# Mutations in a minibinder against an Actinomycetes carboxymuconolactone decarboxylase family protein

The target was a carboxymuconolactone decarboxylase family protein from Actinomycetes.

Target sequence: MYRQRLDLAAVSPRAFELIAELELVLQQEGWADARLKGLVRIRVSQLNACGYHLDVHTRAALEGGETQERLNQLAGWRDSPLYSDAERAALAFAESLTQLSGFDVPDDSFGEAERLLGPYNLGNLILIVALGNARDRMYLATRAAPGSVTASERRR

Starting binder sequence: SRERERRRRELAPLIERKFAFRRELWALKDAGEGDSPRGRELKAKIQATRDEIKRRFTEDEINALFGIADELDAIVDQALR

Modelled complex:
């Protein structure tokens, strides 16, 4: 049986409010393609194996006009022709910043993202990835599950 | 799309209104007045605004327009009840 270990929102509701406002800003900031942001959020949650956010992000992406075909191939994006150069650079960067496989973000992944997105959009991408990882870790650490907030708000 | 942008323009002021009410409620709670008549009024206004949002927009639509703000927003509202 999967149970929530700690109700972080009850402990720190002001912090959750600030996180909600930050998410609003990050969704609206930058000229960057909303589909790109959605792909990145999904990919981060795939890498963290966070089922809760994977479900939330996938449903939001589909509602926003993303295709099932692109979502189906996302985990194998390197071997798929369905993503733009900007999307591929963002995904490579997001993976590097999520995995931190040499305790570093490689120069080539950073440089391609900067070249294709520009510094403003890359800055927003850094924040989106960092916050996505933070959210996944918060939910995984506390075992937040469907219905941990309310059943009606979680059914969707 | 033009319809998605229209829906965003309809949703944005409701979200901003609720955030403004919650900021005032936090200021009252900091002053030890969270359960005052004004504090209770703000809790009711926050709930009414959330109810209006949920009558007009689905969770998926809110999240598509404004990120995952609905999930966090619901968590905060529940904690403030």
């Amino acid at each position: 049986m999967y149970r929530q270990r700690l109700d972080l929102a009850a402990v720190s509701p002001r912090a959750f409010e600030l996180i909600a406002e930050l998410e609003l800003v990050l969704q609206q900031e930058g000229w960057a393609d909303a589909r790109l942001k959605g792909l990145v959020r999904i990919r981060v949650s795939q890498l963290n194996a966070c089922g809760y956010h994977l479900d939330v992000h996938t449903r939001a992406a589909l509602e926003g006009g993303e295709t099932q075909e692109r979502l189906n191939q996302l985990a194998g994006w390197r071997d798929s022709p369905l993503y733009s150069d900007a999307e591929r650079a963002a995904l490579a960067f997001a993976e590097s910043l999520t995995q931190l496989s040499g305790f570093d973000v490689p120069d080539d992944s950073f440089g391609e993202a900067e070249r294709l997105l520009g510094p403003y959009n890359l800055g927003n991408l850094i924040l989106i990835v960092a916050l996505g990882n933070a959210r996944d870790r918060m939910y995984l650490a506390t075992r937040a599950a469907p219905g941990s907030v309310t059943a009606s708000e979680r059914r969707r | 799309s033009r319809e998605r942008e229209r829906r965003r323009r309809e949703l944005a002021p409701l979200i901003e209104r609720k955030f403004a009410f919650r900021r005032e409620l936090w200021a009252l709670k900091d002053a030890g007045e969270g359960d005052s008549p004004r504090g209770r009024e703000l809790k009711a206004k926050i709930q009414a605004t959330r109810d209006e949002i949920k009558r007009r927009f689905t969770e998926d639509e809110i999240n598509a327009l404004f990120g995952i703000a609905d999930e966090l927003d619901a968590i905060v509202d529940q904690a403030l009840r």

All structures and effects on binding described here were computed predictions, not measurements.

(1) In the R22S/L65M variant, predicted recognition of the target was far poorer than in its parent, the starting design. Binder R22, in helix 1, had formed a salt bridge with target E17, while L65, in helix 3, only grazed target Q27. Serine cannot keep that charge pair, but the variant had no reliable placement on the target, and neither mutation could be blamed alone.

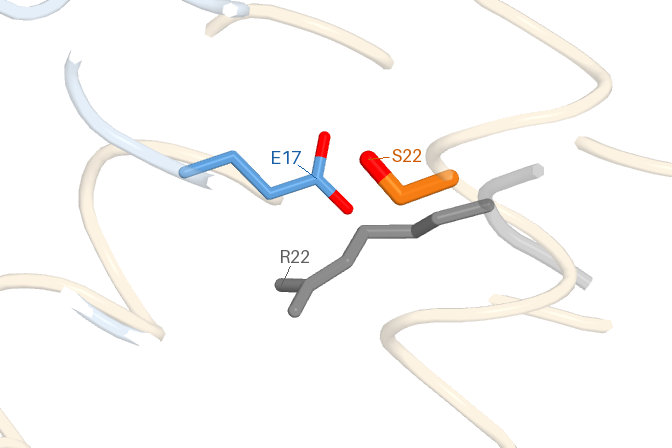
R22S beside target E17, with the old side chain in gray, the new one in orange and the target in blue. These views use one predicted model apiece and draw its polar contacts as dashes; some don't hold up in repeat predictions, and the text doesn't count them.

(2) R22K with F66H was predicted to impair binding severely. Lysine kept a positive charge opposite target E17, whereas histidine put a smaller, more polar ring where F66, in helix 3, had rested against target L24 and Q28. Loss of that nonpolar packing was one possible cause, although the modelled complex was too uncertain to show it.

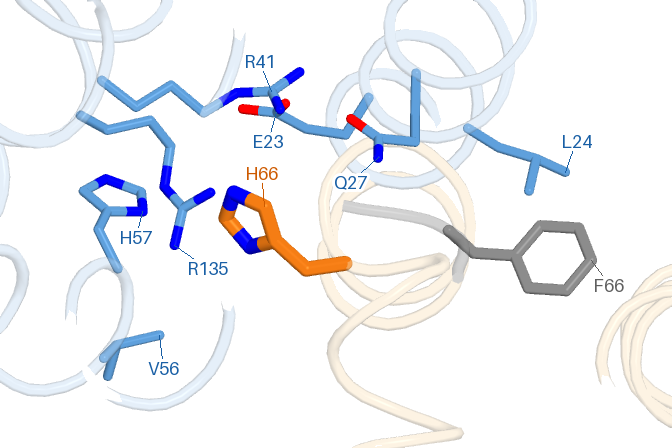
F66H overlaid on the parent's pose, with target residues including E23, L24 and Q27.

(3) Modelling F19Y with L65W suggested much poorer binding. F19, in helix 1, had lain against target E21 and L24, and tyrosine added a hydroxyl to that ring, while tryptophan added bulk near target Q27. No dependable pose emerged to separate the two effects.

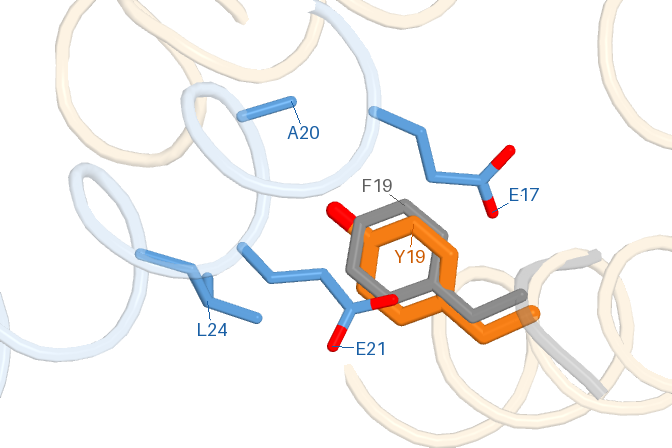
F19Y overlaid on the parent's pose, with target E17, A20, E21 and L24.

(4) When R8S, E59P and F66T were introduced into the parent, predicted binding was greatly weakened. R8 had brushed target Q28, E59 had met target R156, and F66 had covered target L24 and Q28. Threonine offers much less nonpolar surface than phenylalanine, and proline may have disturbed helix 3, but the variant could not be placed with confidence.

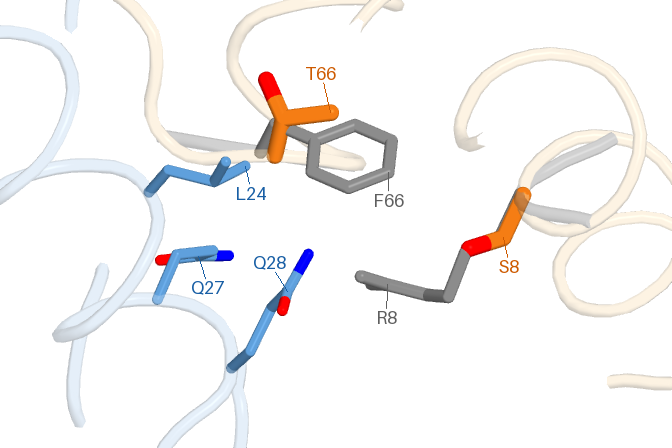
F66T and R8S overlaid on the parent's pose, with target L24, Q27 and Q28.

(5) For A74Q, the prediction was enhanced binding. A74, in helix 4, had no lasting contact with the target, and the longer, polar glutamine just reached target R154. So light a touch explained little of the gain. The mutation was carried forward.

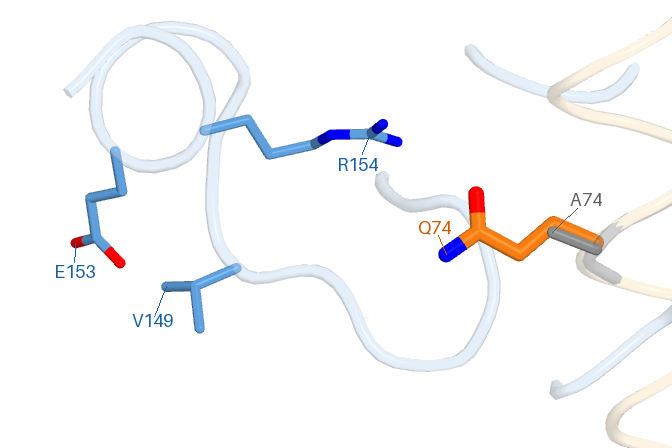
A74Q with target V149, E153 and R154.

(6) Together, F19Y, E71Y and A79M were estimated to diminish binding. Y19 still met target E21 and L24 but no longer target A20. In helix 4, E71 had packed against target Y52 and formed a salt bridge with target R135, whereas Y71 only skimmed its surroundings. M79 lost the contact that alanine had made with target P13. The missing charge pair was a plausible cause, though all three positions gave something up.

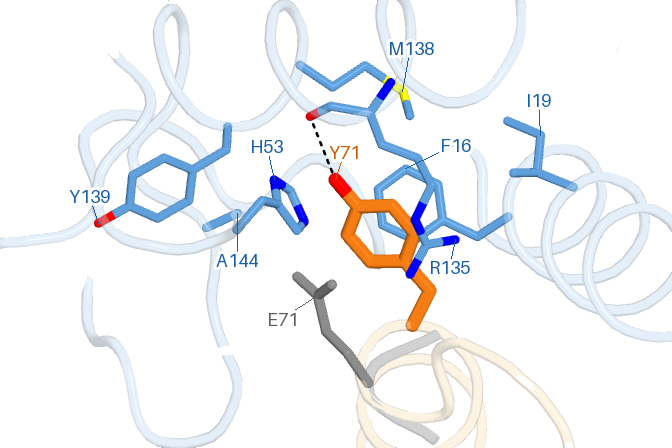
E71Y with target residues including F16, H53, R135 and Y139.

(7) In the R4Y/I68R/E71M variant, computed recognition of the target was far poorer. R4 had scarcely met target G64, but I68, in helix 4, had nestled among target E23, R41, V56, H57 and R135. The mutations brought a positive charge near two target arginines and removed the glutamate that paired with one of them. Repulsion may have contributed, although no trustworthy pose was obtained.

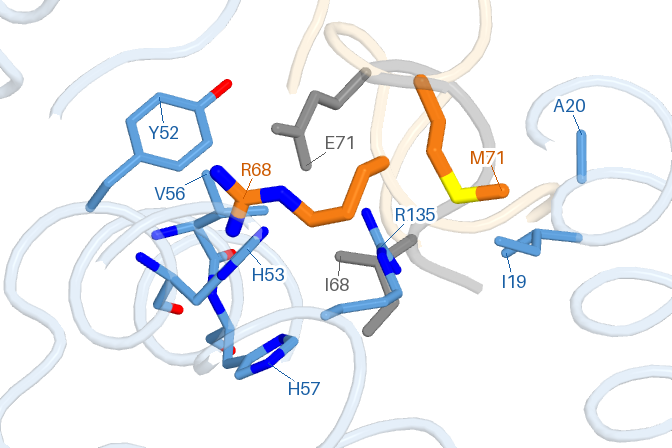
I68R and E71M overlaid on the parent's pose, with target residues including Y52, V56, H57 and R135.

(8) L65H alone was predicted to impair binding severely. L65 made only a glancing contact with target Q27, yet its replacement left the binder without a settled position. The contacts did not explain this; the leucine may have supported the binder's own fold.

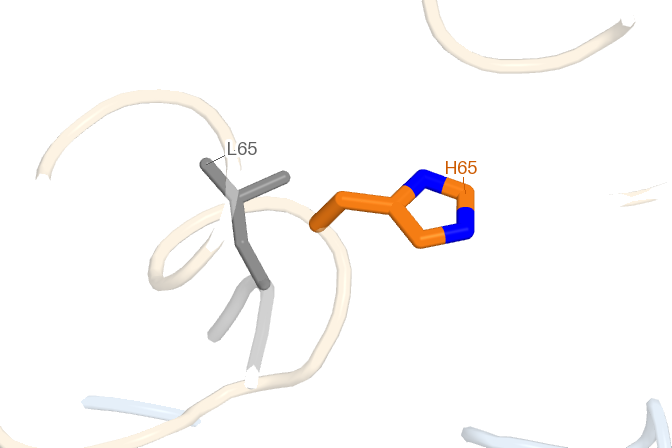
L65H, with no target residue near enough to be drawn.

(9) Modelling R22F with E59D suggested better binding. F22 exchanged the salt bridge to target E17 for packing against target P13 and E17, and the shorter D59 lost a salt bridge to target R154. The binder shifted: R8 gained a hydrogen bond to the backbone of target Q27, E16 gained one to target Q28, and F19 reached target E17. Meanwhile, D60 left target E63, and I68 left target H57 and R135. An aromatic ring may have suited the target's proline and the aliphatic part of its glutamate, but its effect was not isolated. Both mutations were kept.

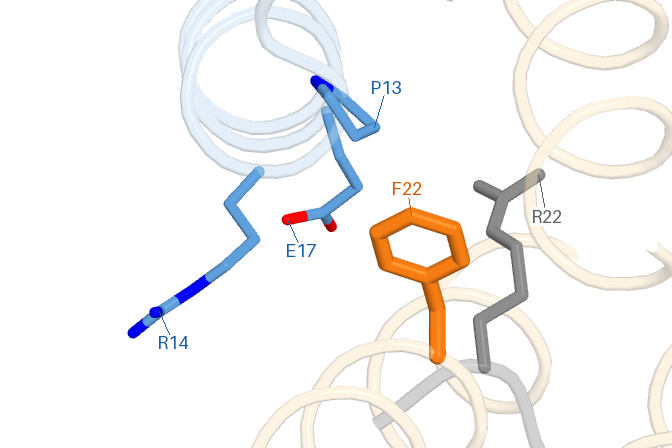
R22F with target P13, R14 and E17.

(10) When L65H was introduced into this new parent, predicted binding was again greatly weakened. L65 still only grazed target Q27, and the variant again lacked a reliable pose. The shifted interface had evidently not made histidine acceptable on its own.

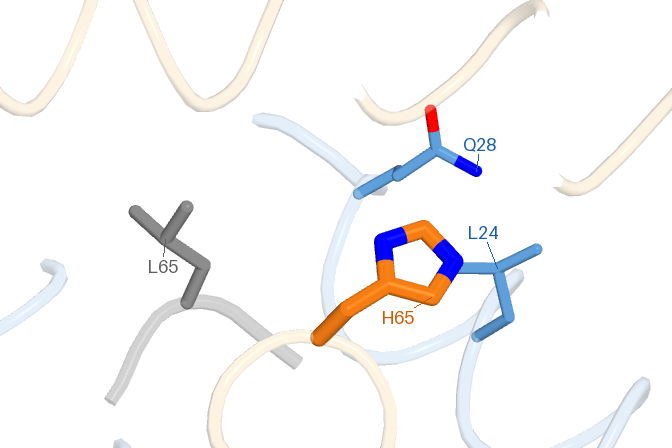
L65H overlaid on the parent's pose, with target L24 and Q28.

(11) For I15R with F19Q, the prediction was sharply reduced binding. Both helix 1 residues had pressed against target L24, and F19 also met target E17, A20 and E21. Charged and polar replacements probably suited this partly nonpolar surface poorly, although the complex was too uncertain to inspect.

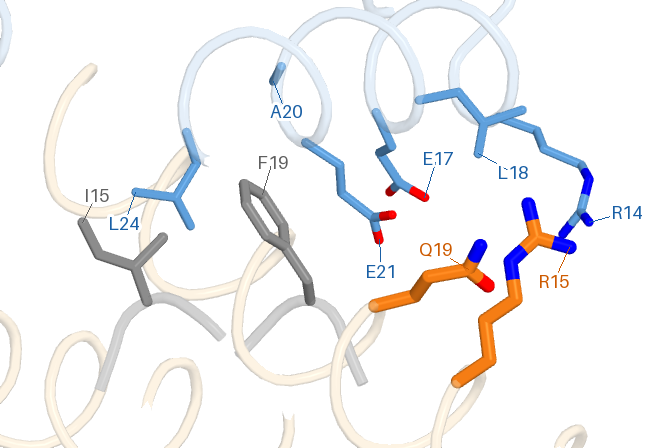
F19Q and I15R with target residues including E17, A20, E21 and L24.

(12) R4Y with F22R was estimated to diminish binding greatly. R4 had rested on target G64, and F22 on target P13 and E17. The variant had no convincing placement. The loss on restoring arginine was consistent with a preference for phenylalanine at position 22, but R4Y, also present in variant 7, could equally have been responsible.

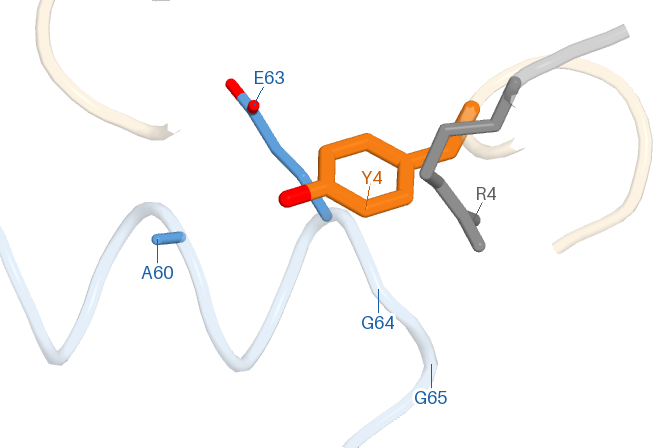
R4Y with target A60, E63, G64 and G65.

(13) In the F19I/L65Y variant, predicted recognition of the target was far poorer. A branched side chain replaced the flat ring that had spanned target E17, A20, E21 and L24, and a larger residue arrived near target Q27. With no secure pose, either change remained a possible cause.

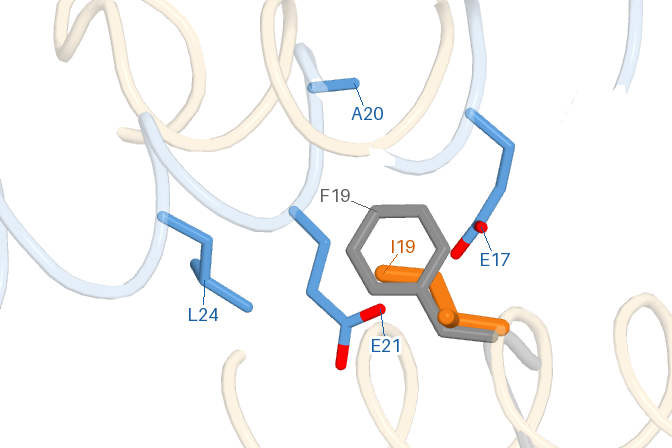
F19I overlaid on the parent's pose, with target E17, A20, E21 and L24.

(14) E24Q with R81K was predicted to improve binding. Binder position 24, in helix 1, made no persistent target contact before or after, and the terminal lysine lost the faint contact that arginine had made with target A10. The contacts did not account for the gain. Both mutations passed into the parent.

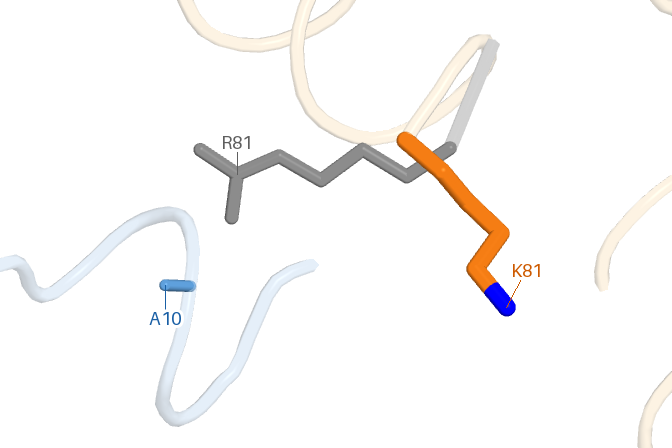
R81K with target A10.

(15) Modelling I68L with E71H suggested much poorer binding. I68 had contacted target A20, E23 and L24. E71 had lain against target F16 and A20, with a salt bridge to target R135 and a hydrogen bond to target Y139. A mostly neutral histidine would be unlikely to keep that bridge, though leucine's different branching might also have mattered. The new contacts could not be assigned reliably.

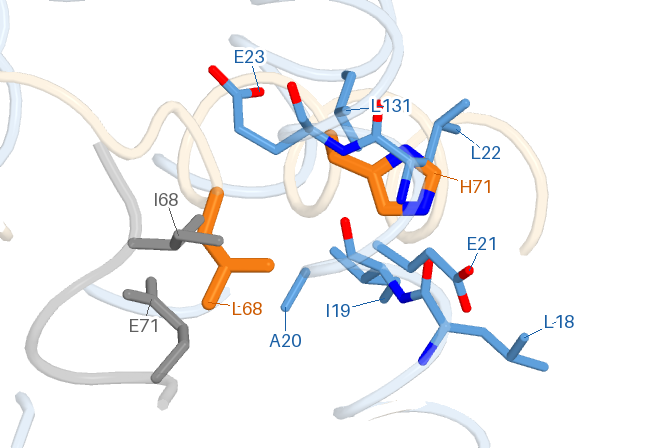
I68L and E71H overlaid on the parent's pose, with target residues including I19, A20 and E23.

(16) R17E with K18L was estimated to boost binding. Neither helix 1 position held a steady target contact in either form. The changes appeared in helix 4, where D70 moved its hydrogen bond from target Y52 to target Y139, and E71 gained packing against the latter. I68 lost target A20, and Q78 lost target P13. The benefit was presumably indirect, perhaps arising from the binder's internal packing or charge. Both mutations were retained.

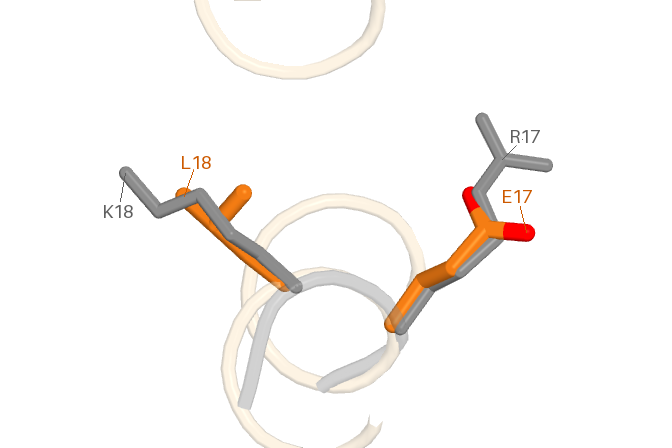
R17E and K18L, with no target residue near enough to be drawn.

(17) For F19H, the prediction was sharply reduced binding. Histidine formed a hydrogen bond to target E17 and stayed against target E21, but lost the contacts with target A20 and L24. Binder E71 also lost target A20. This single mutation suggested that a new hydrogen bond could not replace the nonpolar coverage of phenylalanine.

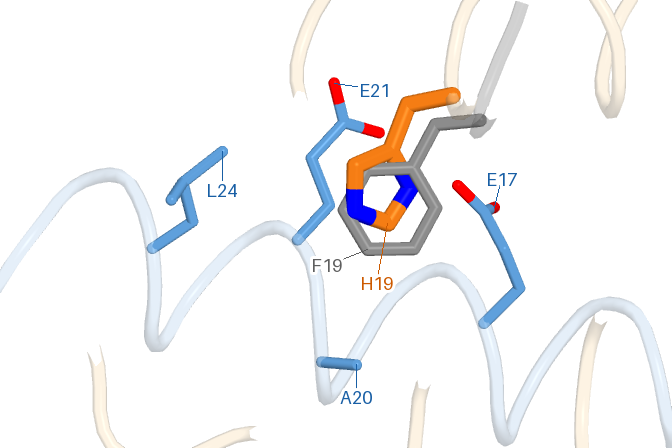
F19H with target E17, A20, E21 and L24.

(18) F19K was estimated to diminish binding. Lysine lost target E17 and A20, but kept target L24 and formed a salt bridge with target E21, while R23 lost its own bridge to that residue. The hydrogen bonds from R8 and E16 to the target disappeared, although W26 gained one to target E17. D60 met target R59 but approached the like charge of target E63. Continued contact with target L24 may explain why lysine cost less than histidine.

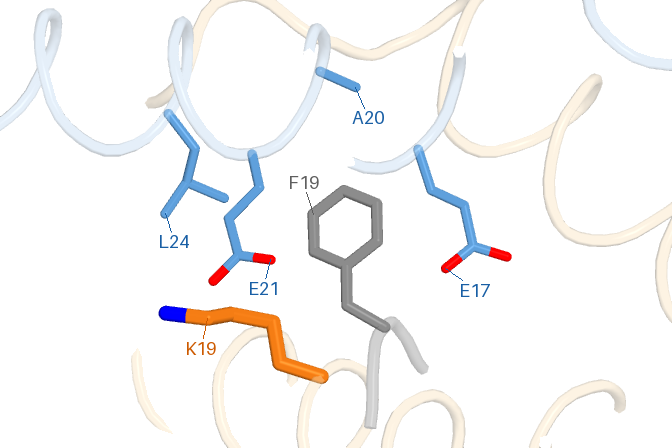
F19K with target E17, A20, E21 and L24.

(19) In the A12L/K54S/L65H variant, predicted recognition of the target was better. In helix 1, A12 had only brushed target Q28, whereas L12 packed against target L24 and Q28. Position 54, in helix 2, remained without a stable target contact, and H65 grazed target Q27 as leucine had. W26 gained packing and a hydrogen bond with target E17, while R4, E16 and F19 lost contacts with target G64, Q28 and E17, respectively. L65H had twice been damaging alone, so its context evidently mattered. The added leucine may have compensated, but it was not tested separately. All three mutations were kept.

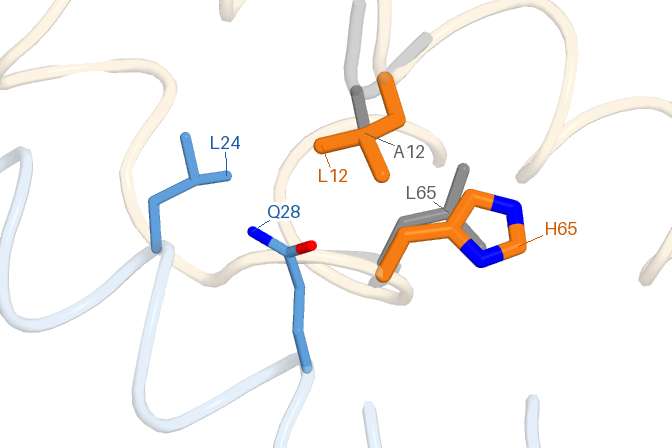
A12L and L65H with target L24 and Q28.

Variant 19 was the best design overall, with a confidently modelled interface and far better predicted binding than the start. It carried A12L, R17E, K18L, R22F, E24Q, K54S, E59D, L65H, A74Q and R81K.

Final binder sequence: SRERERRRRELLPLIEELFAFFRQLWALKDAGEGDSPRGRELKAKIQATRDEISRRFTDDEINAHFGIADELDQIVDQALK

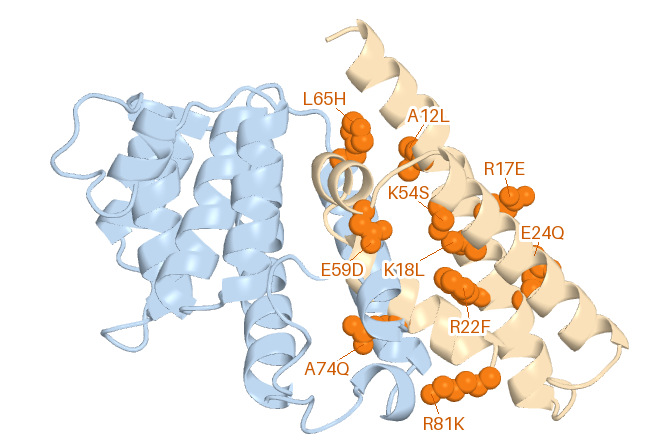
The final complex, with the target in pale blue, the binder in pale orange and side chains that differ from the start as orange spheres.

The predictions favored a binder that surrounded target L24 with nonpolar side chains, here L12, I15, F19, F66 and I68. The evidence was clearest for phenylalanine at position 19, where both single replacements lowered predicted binding despite forming new polar contacts. Further along helix 1, the best design placed aromatic F22 and W26 against target E17, with W26 also covering target P13 and R14. In helix 4, nonpolar I75 lay against target F16 and E17, and the favored glutamine at position 74 came to meet target F16 and hydrogen bond to target Y139.

Complementary charges bordered this packing. Binder R23, D30, D60, D70 and E71 paired with target E21, R14, R59, R154 and R135, respectively. Of these, only E71 was mutated, always alongside other changes and always with poorer predicted binding.

The predictions thus argued against polar or charged residues at position 19 and, less directly, at positions 15, 66 and 68, and against removing the acid at position 71. They also favored caution with lightly contacting residues such as L65, whose replacement was tolerated only in a variant that also added nonpolar packing against target L24.